User: The target is a hemerythrin-like domain-containing protein from Sphingobacterium.

Target (residues unprefixed): METQEKIISTFEELQDAIRSLKNQMVEFELLFNQACDRHIASDFQKEWLLDRIASRHDIISLRHDSLLLVRETVAAFRDFDGFFLDLGQLLQSLEGLMLQHAEEEEYEVAAIIKHWHEKFANAVFFTADLTC

Starting antibody Fv (chains H: and L:, each numbered sequentially): VH: QVQLVESGGGLIQPGGSLRLSCAVSGFNFRLHDFTWVRQAPGKGLEWVSVIRASGRTKYADSVVGRFTISRDNSKNTLYLQMNSLRAEDTAVYYCASNYGFTGHTGAFEYWGQGTLVTVSS VL: DIQMTQSPSTLSASVGDRVTITCRASQSVGFFLAWYQQKPGKAPKLLIYDVKKLQSGVPSRFSGSGSGTEFTLTISSLQPDDFATYYCQQTQSFRRWTFGQGTKVDIK

A model of the two together, with the target as the first chain:
């Protein structure tokens, strides 16, 4: 059950990453509102700052939404007791999702899915190296 | 009292151009994403384009290369430049918006009343 | 692009009926799904976002459910004001947004 422990831990890492991105989205929203006040106070001279904060929020939002898609895909293989079943199909589902987004030229989304596919694959294909 | 008011619709020949405007009031324009959605007579809704608070844009395949969405943050006005118009572009065009920092930018809370574009020879 | 397919295309119902409209996505859209109501000559009105969250001012007889590729809008007890056309929409930030073809709810 060492494989299950690693998969569960990897899923918790995914949940933590989602939570962190959501917190960053809230932080950038607050920064944007503060920058609006500075923009007005400077007689509208801070448009570049507003653009930069909004662009960073867009990137974080894309990453957050991409991880939600990964979580949904992986969670479909989770049973009532929190154990993951059909691990080969789990990995194939993530690979298929990655390839779909790459085919649609959504390369940042595909790269995020690839990263998490690799993390789950490492948990599934545990080796004797972990005895170190 | 939120208001989105479209203007600039009318009758145009195929191959012609029009620029639609959407005048916005009642909320902080700079915090919102804006979109154009069209509806051909008797048909369903079709998303056309979005411009985010960051200035980032995206277009439906049916209009990419022909239409340009833009926003003037100083005038609280959204625009749609439509070039190389075709008969299938005939529709009521709605501007719509939502708060840009929700993570749900595709759900449109505020809508204008629409402006009719007719492309006919 | 993700194809959104609604069923039925039209339905006839009486006041007081429970109405169910289904929306199917060609790929998973997670929880990024909205529902709109549109009456003739009017702009669409947002009813539900994030699958099940009611927009402010929307009556509690409207509810949404589903995830991934299959979604349902339910009107628990149809009222005269509810005779309209309903659209689903996927709302994922990294995609080109698409609507279902619509479901018209008519008086029986």
């Amino acid at each position: 059950m060492e494989t299950q422990e690693k998969i569960i831990s990897t899923f918790e890492e995914l949940q933590d990453a989602i939570r962190s991105l959501k917190n960053q989205m809230v932080e950038f929203e607050l920064l944007f509102n503060q920058a609006c006040d500075r923009h007005i106070a400077s007689d509208f001279q801070k448009e570049w700052l507003l653009d930069r904060i909004a662009s960073r929020h867009d990137i974080i939002s894309l990453r957050h939404d991409s991880l939600l898609l990964v979580r949904e895909t992986v969670a479909a293989f989770r049973d009532f007791d929190g154990f993951f079943l059909d691990l080969g199909q789990l990995l194939q589902s993530l690979e298929g999702l990655m390839l779909q987004h790459a085919e649609e030229e959504e390369y940042e989304v595909a790269a995020i899915i690839k990263h998490w596919h690799e993390k789950f694959a490492n948990a599934v294909f545990f080796t004797a190296d972990l005895t170190c | 009292q939120v208001q989105l008011v479209e203007s600039g619709g009318g009758l145009i020949q195929p191959g012609g151009s029009l620029r639609l405007s959407c005048a916005v009031s009642g909320f902080n324009f700079r915090l919102h994403d804006f979109t154009w959605v069209r509806q051909a007579p008797g048909k369903g809704l079709e998303w056309v384009s979005v411009i985010r608070a960051s200035g980032r844009t995206k277009y439906a395949d049916s209009v990419v290369g022909r239409f340009t969405i833009s926003r003037d943050n100083s005038k609280n006005t959204l625009y749609l430049q439509m070039n190389s118009l075709r008969a299938e572009d005939t529709a009521v065009y709605y501007c719509a918006s939502n708060y840009g920092f929700t993570g749900h930018t595709g759900a449109f809370e505020y809508w204008g009343q629409g402006t009719l574009v007719t492309v006919s020879s | 692009d993700i194809q959104m397919t609604q069923s039925p295309s039209t339905l006839s119902a009486s006041v007081g009926d429970r109405v169910t409209i289904t929306c199917r996505a060609s790929q998973s859209v997670g929880f990024f799904l909205a529902w709109y109501q549109q009456k003739p000559g009017k702009a669409p009105k947002l009813l539900i976002y994030d699958v099940k969250k009611l927009q402010s001012g929307v009556p509690s007889r409207f509810s949404g459910s589903g995830s991934g590729t299959e979604f349902t809008l339910t009107i628990s007890s149809l009222q005269p004001d509810d005779f309209a056309t309903y659209y689903c929409q996927q709302t994922q930030s990294f995609r080109r947004w698409t609507f279902g073809q619509g479901t018209k709810v008519d008086i029986k």

Advisor: All structures and effects discussed here come from computation, not from experiment.

User: What do H:F108L and L:S93R do?

Advisor: They are predicted to strengthen binding. In CDR-L3, L:R93 replaces serine's hydrogen bond to D65 with a salt bridge. Neither residue at H:108 keeps a target contact, so the new charge pair is the likelier cause. This variant becomes the baseline.

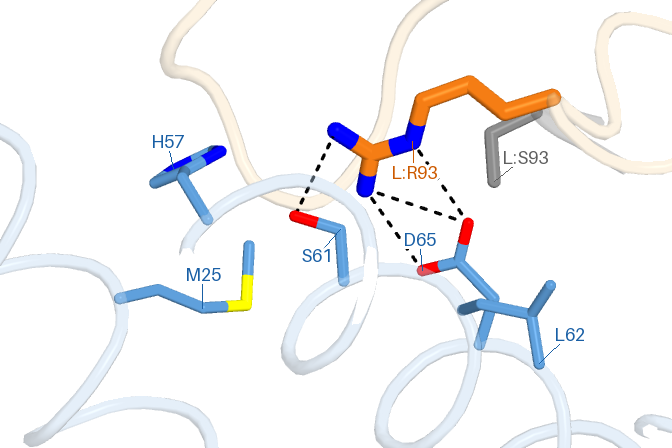
L:S93R near S61, L62 and D65, with the old side chain gray, the new one orange and target residues blue. Only one of the repeated predictions is pictured each time, with dashes for its possible hydrogen bonds; the text goes by what most predictions agree on, which may be fewer bonds.

User: What about adding L:G30V and L:Q92R?

Advisor: Predicted affinity increases, and both mutations carry forward. In CDR-L1, valine packs against L69, which glycine only grazes. L:R92 retains glutamine's contact with L69 and adds a hydrogen bond to H101. Either gain could be responsible.

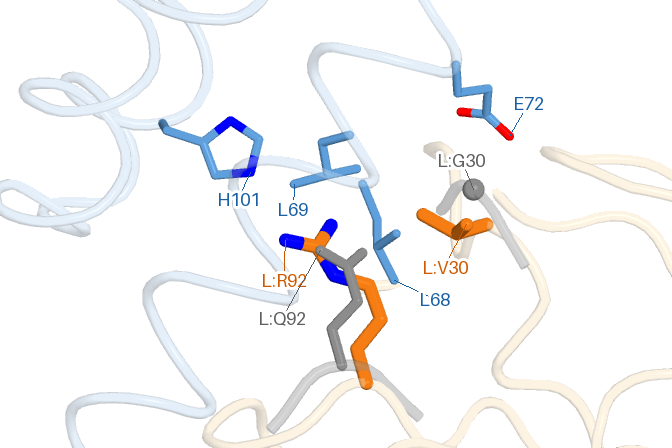
L:Q92R and L:G30V with L68, L69, E72 and H101.

User: And H:R30T with L:F94L?

Advisor: This is expected to be a much weaker binder, so the baseline stays. In CDR-H1, H:R30 lies against F32 and L50 and forms salt bridges with E47 and D51, whereas the short, neutral threonine contacts only C36. L:L94 keeps L62 but loses phenylalanine's packing against D58 and S61.

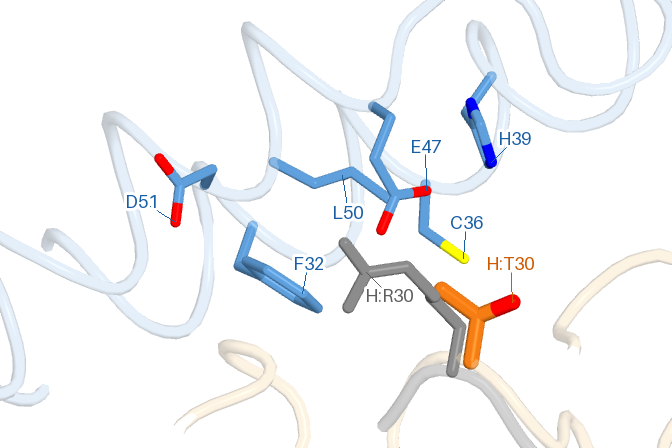
H:R30T with F32, C36, E47, L50 and D51.

User: How do H:Y99I, H:F101L, L:R93Q and L:R95K fare together?

Advisor: Predicted affinity decreases sharply. In the baseline's CDR-H3, H:Y99 hydrogen-bonds to E29, and H:F101 nestles among E29, F32, A54 and H57. L:R93 pairs with D65, and L:R95 with E104 and E106. The antibody shifts and none of the replacements holds a steady contact, so aromatic packing and salt bridges vanish together.

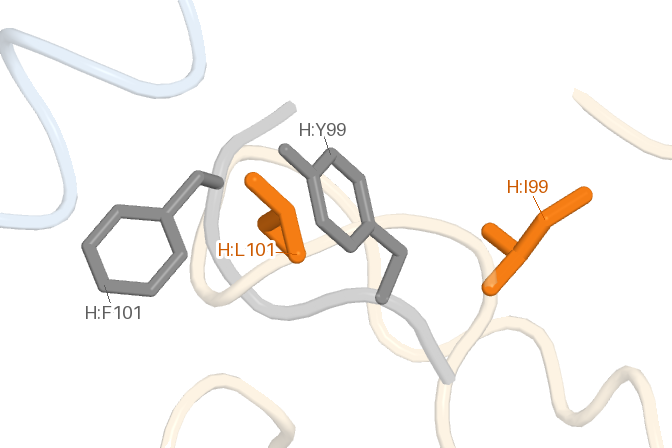
H:F101L and H:Y99I in close-up.

User: What happens with H:S54M and L:R92K?

Advisor: They are predicted to weaken binding greatly. In CDR-H2, methionine gives up serine's hydrogen bond to D58 and lies against F32, A54 and H57. Its bulk may be why the antibody shifts, with H:R30 leaving E47 and D51. L:K92 also loses arginine's contacts with L69 and H101.

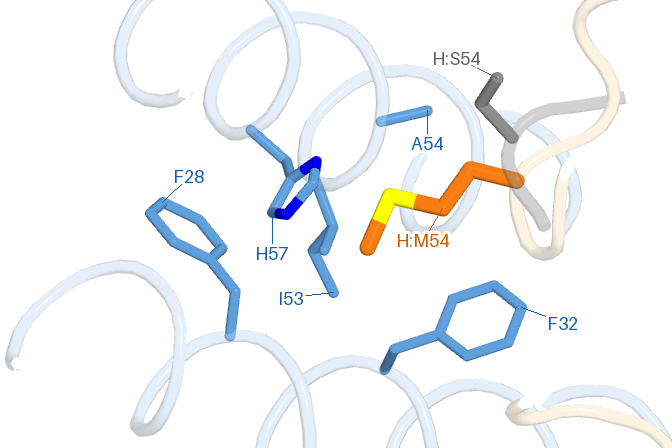
H:S54M with F28, F32, I53, A54 and H57.

User: What about H:R30L, H:F101K, H:T102D and L:R93K?

Advisor: Predicted affinity decreases steeply. No reliable binding geometry emerges, so only the old contacts offer clues. Leucine cannot reproduce the salt bridges of H:R30, and H:K101 brings a charge to a partly nonpolar site. H:T102 has little contact to lose, while L:K93 preserves the positive charge.

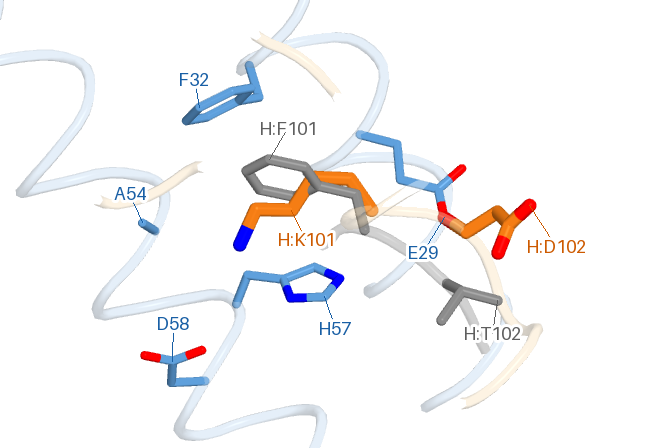
H:F101K and H:T102D with E29, F32, A54, H57 and D58.

User: And H:L31H with H:F101S?

Advisor: The variant is expected to be a far weaker binder, and its placement is uncertain. Both original side chains rest against F32. Serine is probably too small and polar to stand in for the H:F101 ring, though H:L31H may contribute.

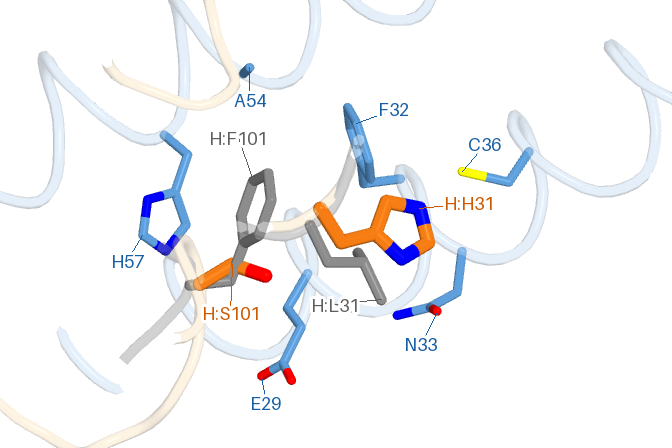
H:F101S and H:L31H with E29, F32, N33, A54 and H57.

User: What do L:Q27K and L:F32K do in CDR-L1?

Advisor: They are predicted to weaken binding severely, leaving no trustworthy model of the complex. In the baseline, L:Q27 touches Q100 and hydrogen-bonds to E104, while L:F32 covers D65 and L68. Positive charge near acidic residues apparently cannot make up for those specific contacts.

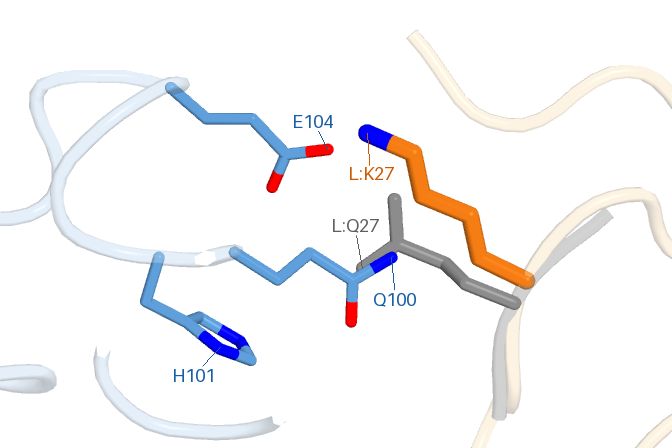
L:Q27K with Q100, H101 and E104.

User: How about L:S28T and L:R93A?

Advisor: Predicted affinity decreases. Threonine only brushes E72, losing serine's hydrogen bond. Alanine still touches D65 but cannot form a salt bridge. This fits the earlier gain with L:S93R, although neither variant isolates that position.

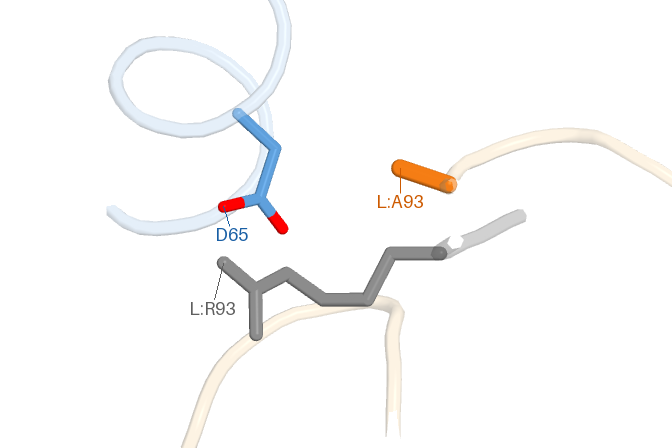
L:R93A beside D65.

User: What comes of H:R30Y, H:F101S, H:G103T and L:F94R?

Advisor: A much weaker binder is expected, with no dependable placement on the target. The mutations remove the charge of H:R30 and the packing rings of H:F101 and L:F94. Threonine also adds bulk where H:G103 skims M25 and H64. Any of these could matter.

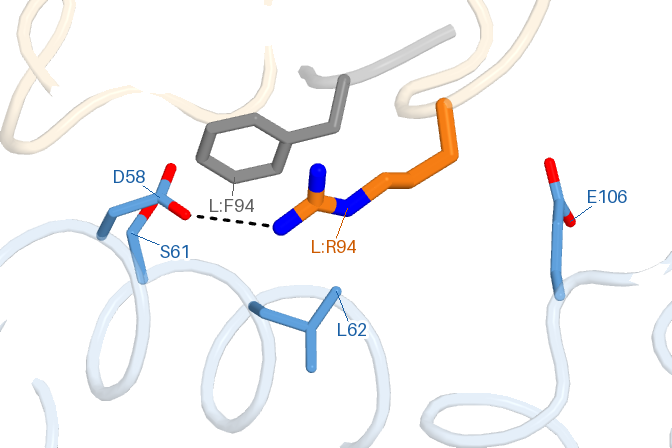
L:F94R with D58, S61, L62 and E106.

User: And H:R56K with L:F32I?

Advisor: Predicted affinity decreases greatly. Either residue at H:56 hardly reaches D58, which points to L:F32I as the likelier cause. Isoleucine loses the ring's contacts with D65 and L68, and nearby L:V30 lets go of L69. Hydrophobicity alone seems insufficient here.

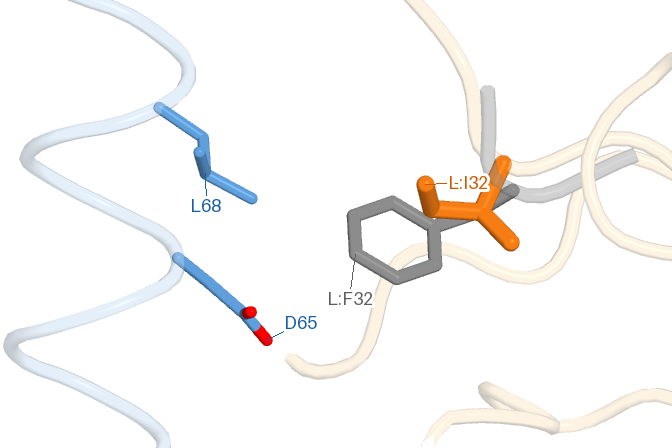
L:F32I with D65 and L68.

User: What about H:S54A and L:R95K?

Advisor: The pair is predicted to weaken binding. Alanine still touches the target's A54 but has no hydroxyl to bond with D58. Lysine keeps the salt bridges to E104 and E106, yet loses arginine's packing against E106. Either loss may account for the result.

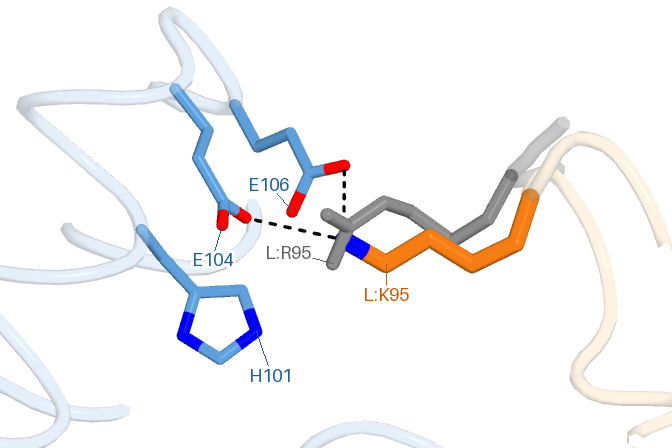
L:R95K with H101, E104 and E106.

User: How do H:L31V, H:F101L, H:G103N and L:R93F fare?

Advisor: This variant is expected to be a far weaker binder, and its contacts cannot be assigned reliably. Phenylalanine at L:93 cannot form the D65 salt bridge, while H:V31 and H:L101 are smaller than the side chains they replace against F32. H:N103 might also crowd the loop.

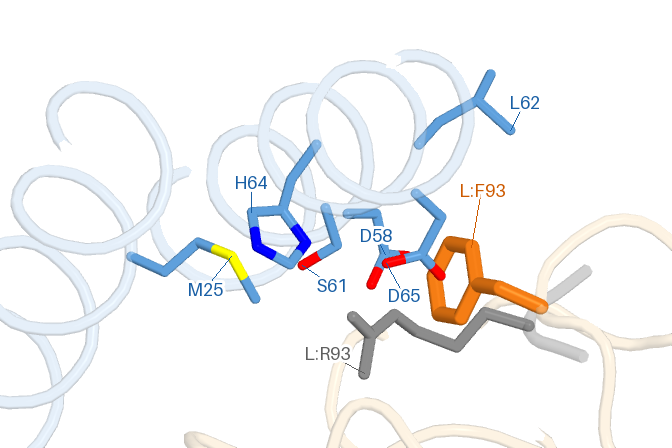
L:R93F with S61, L62, H64 and D65.

User: What about H:L31K, H:G55R, H:T102G and L:F94H?

Advisor: Predicted affinity increases, making this the new baseline. H:K31 preserves leucine's packing against F32 and adds a hydrogen bond to N33. H:R55 forms salt bridges with E47 and D51, where glycine has no lasting contact. L:H94 still lies against D58 and L62, but its polar ring also hydrogen-bonds to their backbones and to S61. H:G102, like threonine, stays marginal. The added polar contacts plausibly share the credit.

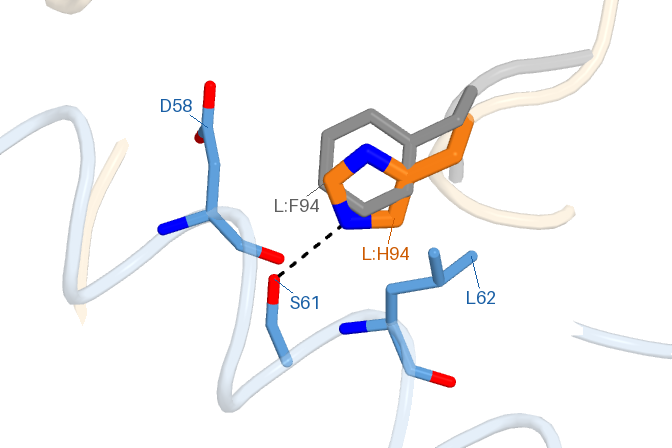
L:F94H with D58, S61 and L62.

User: And H:R52L with H:F101Q?

Advisor: They are predicted to weaken binding greatly, and no clear docking arrangement emerges. Leucine cannot replace the salt bridge from H:R52 to D58, and glutamine lacks the aromatic face that H:F101 offers F32 and H57.

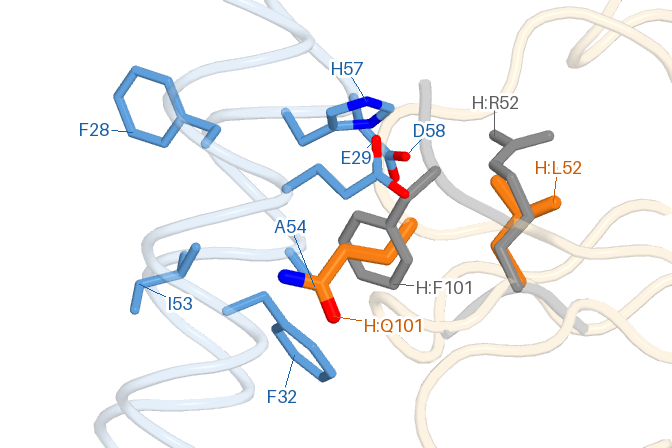
H:F101Q and H:R52L with E29, F32, A54, H57 and D58.

User: What do H:R56Y and L:S28D do?

Advisor: Predicted affinity is essentially unchanged, so the baseline stands. Tyrosine at H:56, like arginine, only grazes D58. L:D28 loses serine's hydrogen bond to E72 and puts a like charge beside it, which new packing against L69 may offset.

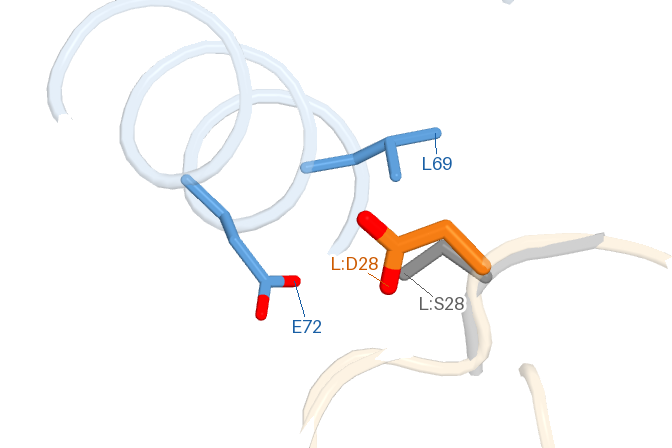
L:S28D with L69 and E72.

User: Which design is best overall?

Advisor: It carries H:L31K, H:G55R, H:T102G, H:F108L, L:G30V, L:Q92R, L:S93R and L:F94H. It is expected to be a much stronger binder than the starting antibody, and its interface is modelled with confidence.

Final design: VH: QVQLVESGGGLIQPGGSLRLSCAVSGFNFRKHDFTWVRQAPGKGLEWVSVIRASRRTKYADSVVGRFTISRDNSKNTLYLQMNSLRAEDTAVYYCASNYGFGGHTGALEYWGQGTLVTVSS VL: DIQMTQSPSTLSASVGDRVTITCRASQSVVFFLAWYQQKPGKAPKLLIYDVKKLQSGVPSRFSGSGSGTEFTLTISSLQPDDFATYYCQQTRRHRRWTFGQGTKVDIK

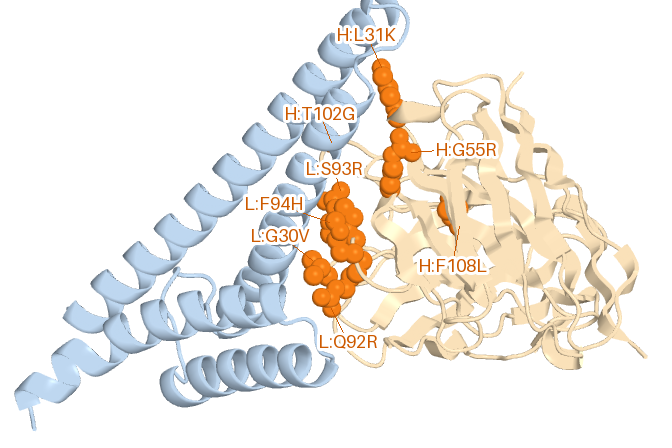
The final complex, with the target pale blue, the binder pale orange and mutated side chains as orange spheres.

User: What does this target want from a binder?

Advisor: The predictions favor arginines that reach its acidic residues: H:R30 and H:R55 for E47 and D51, H:R52 for D58, L:R93 for D65, and L:R95 for E104 and E106. They also favor aromatic rings against its helices, with H:F101 by F32 and H57, H:Y99 by E29 and L:F32 by L68, plus a small hydrophobic residue at L:30 for L69. Side chains that both pack and hydrogen-bond, namely H:K31, H:S54, L:Q27, L:R92 and L:H94, round out the interface.

The predictions argue against replacing H:F101 or L:F32 with nonaromatic residues, removing the charge at H:30 or L:93, and trading the small hydroxyl side chain at H:54 for a nonpolar one. Because every variant combines mutations, each preference remains an inference.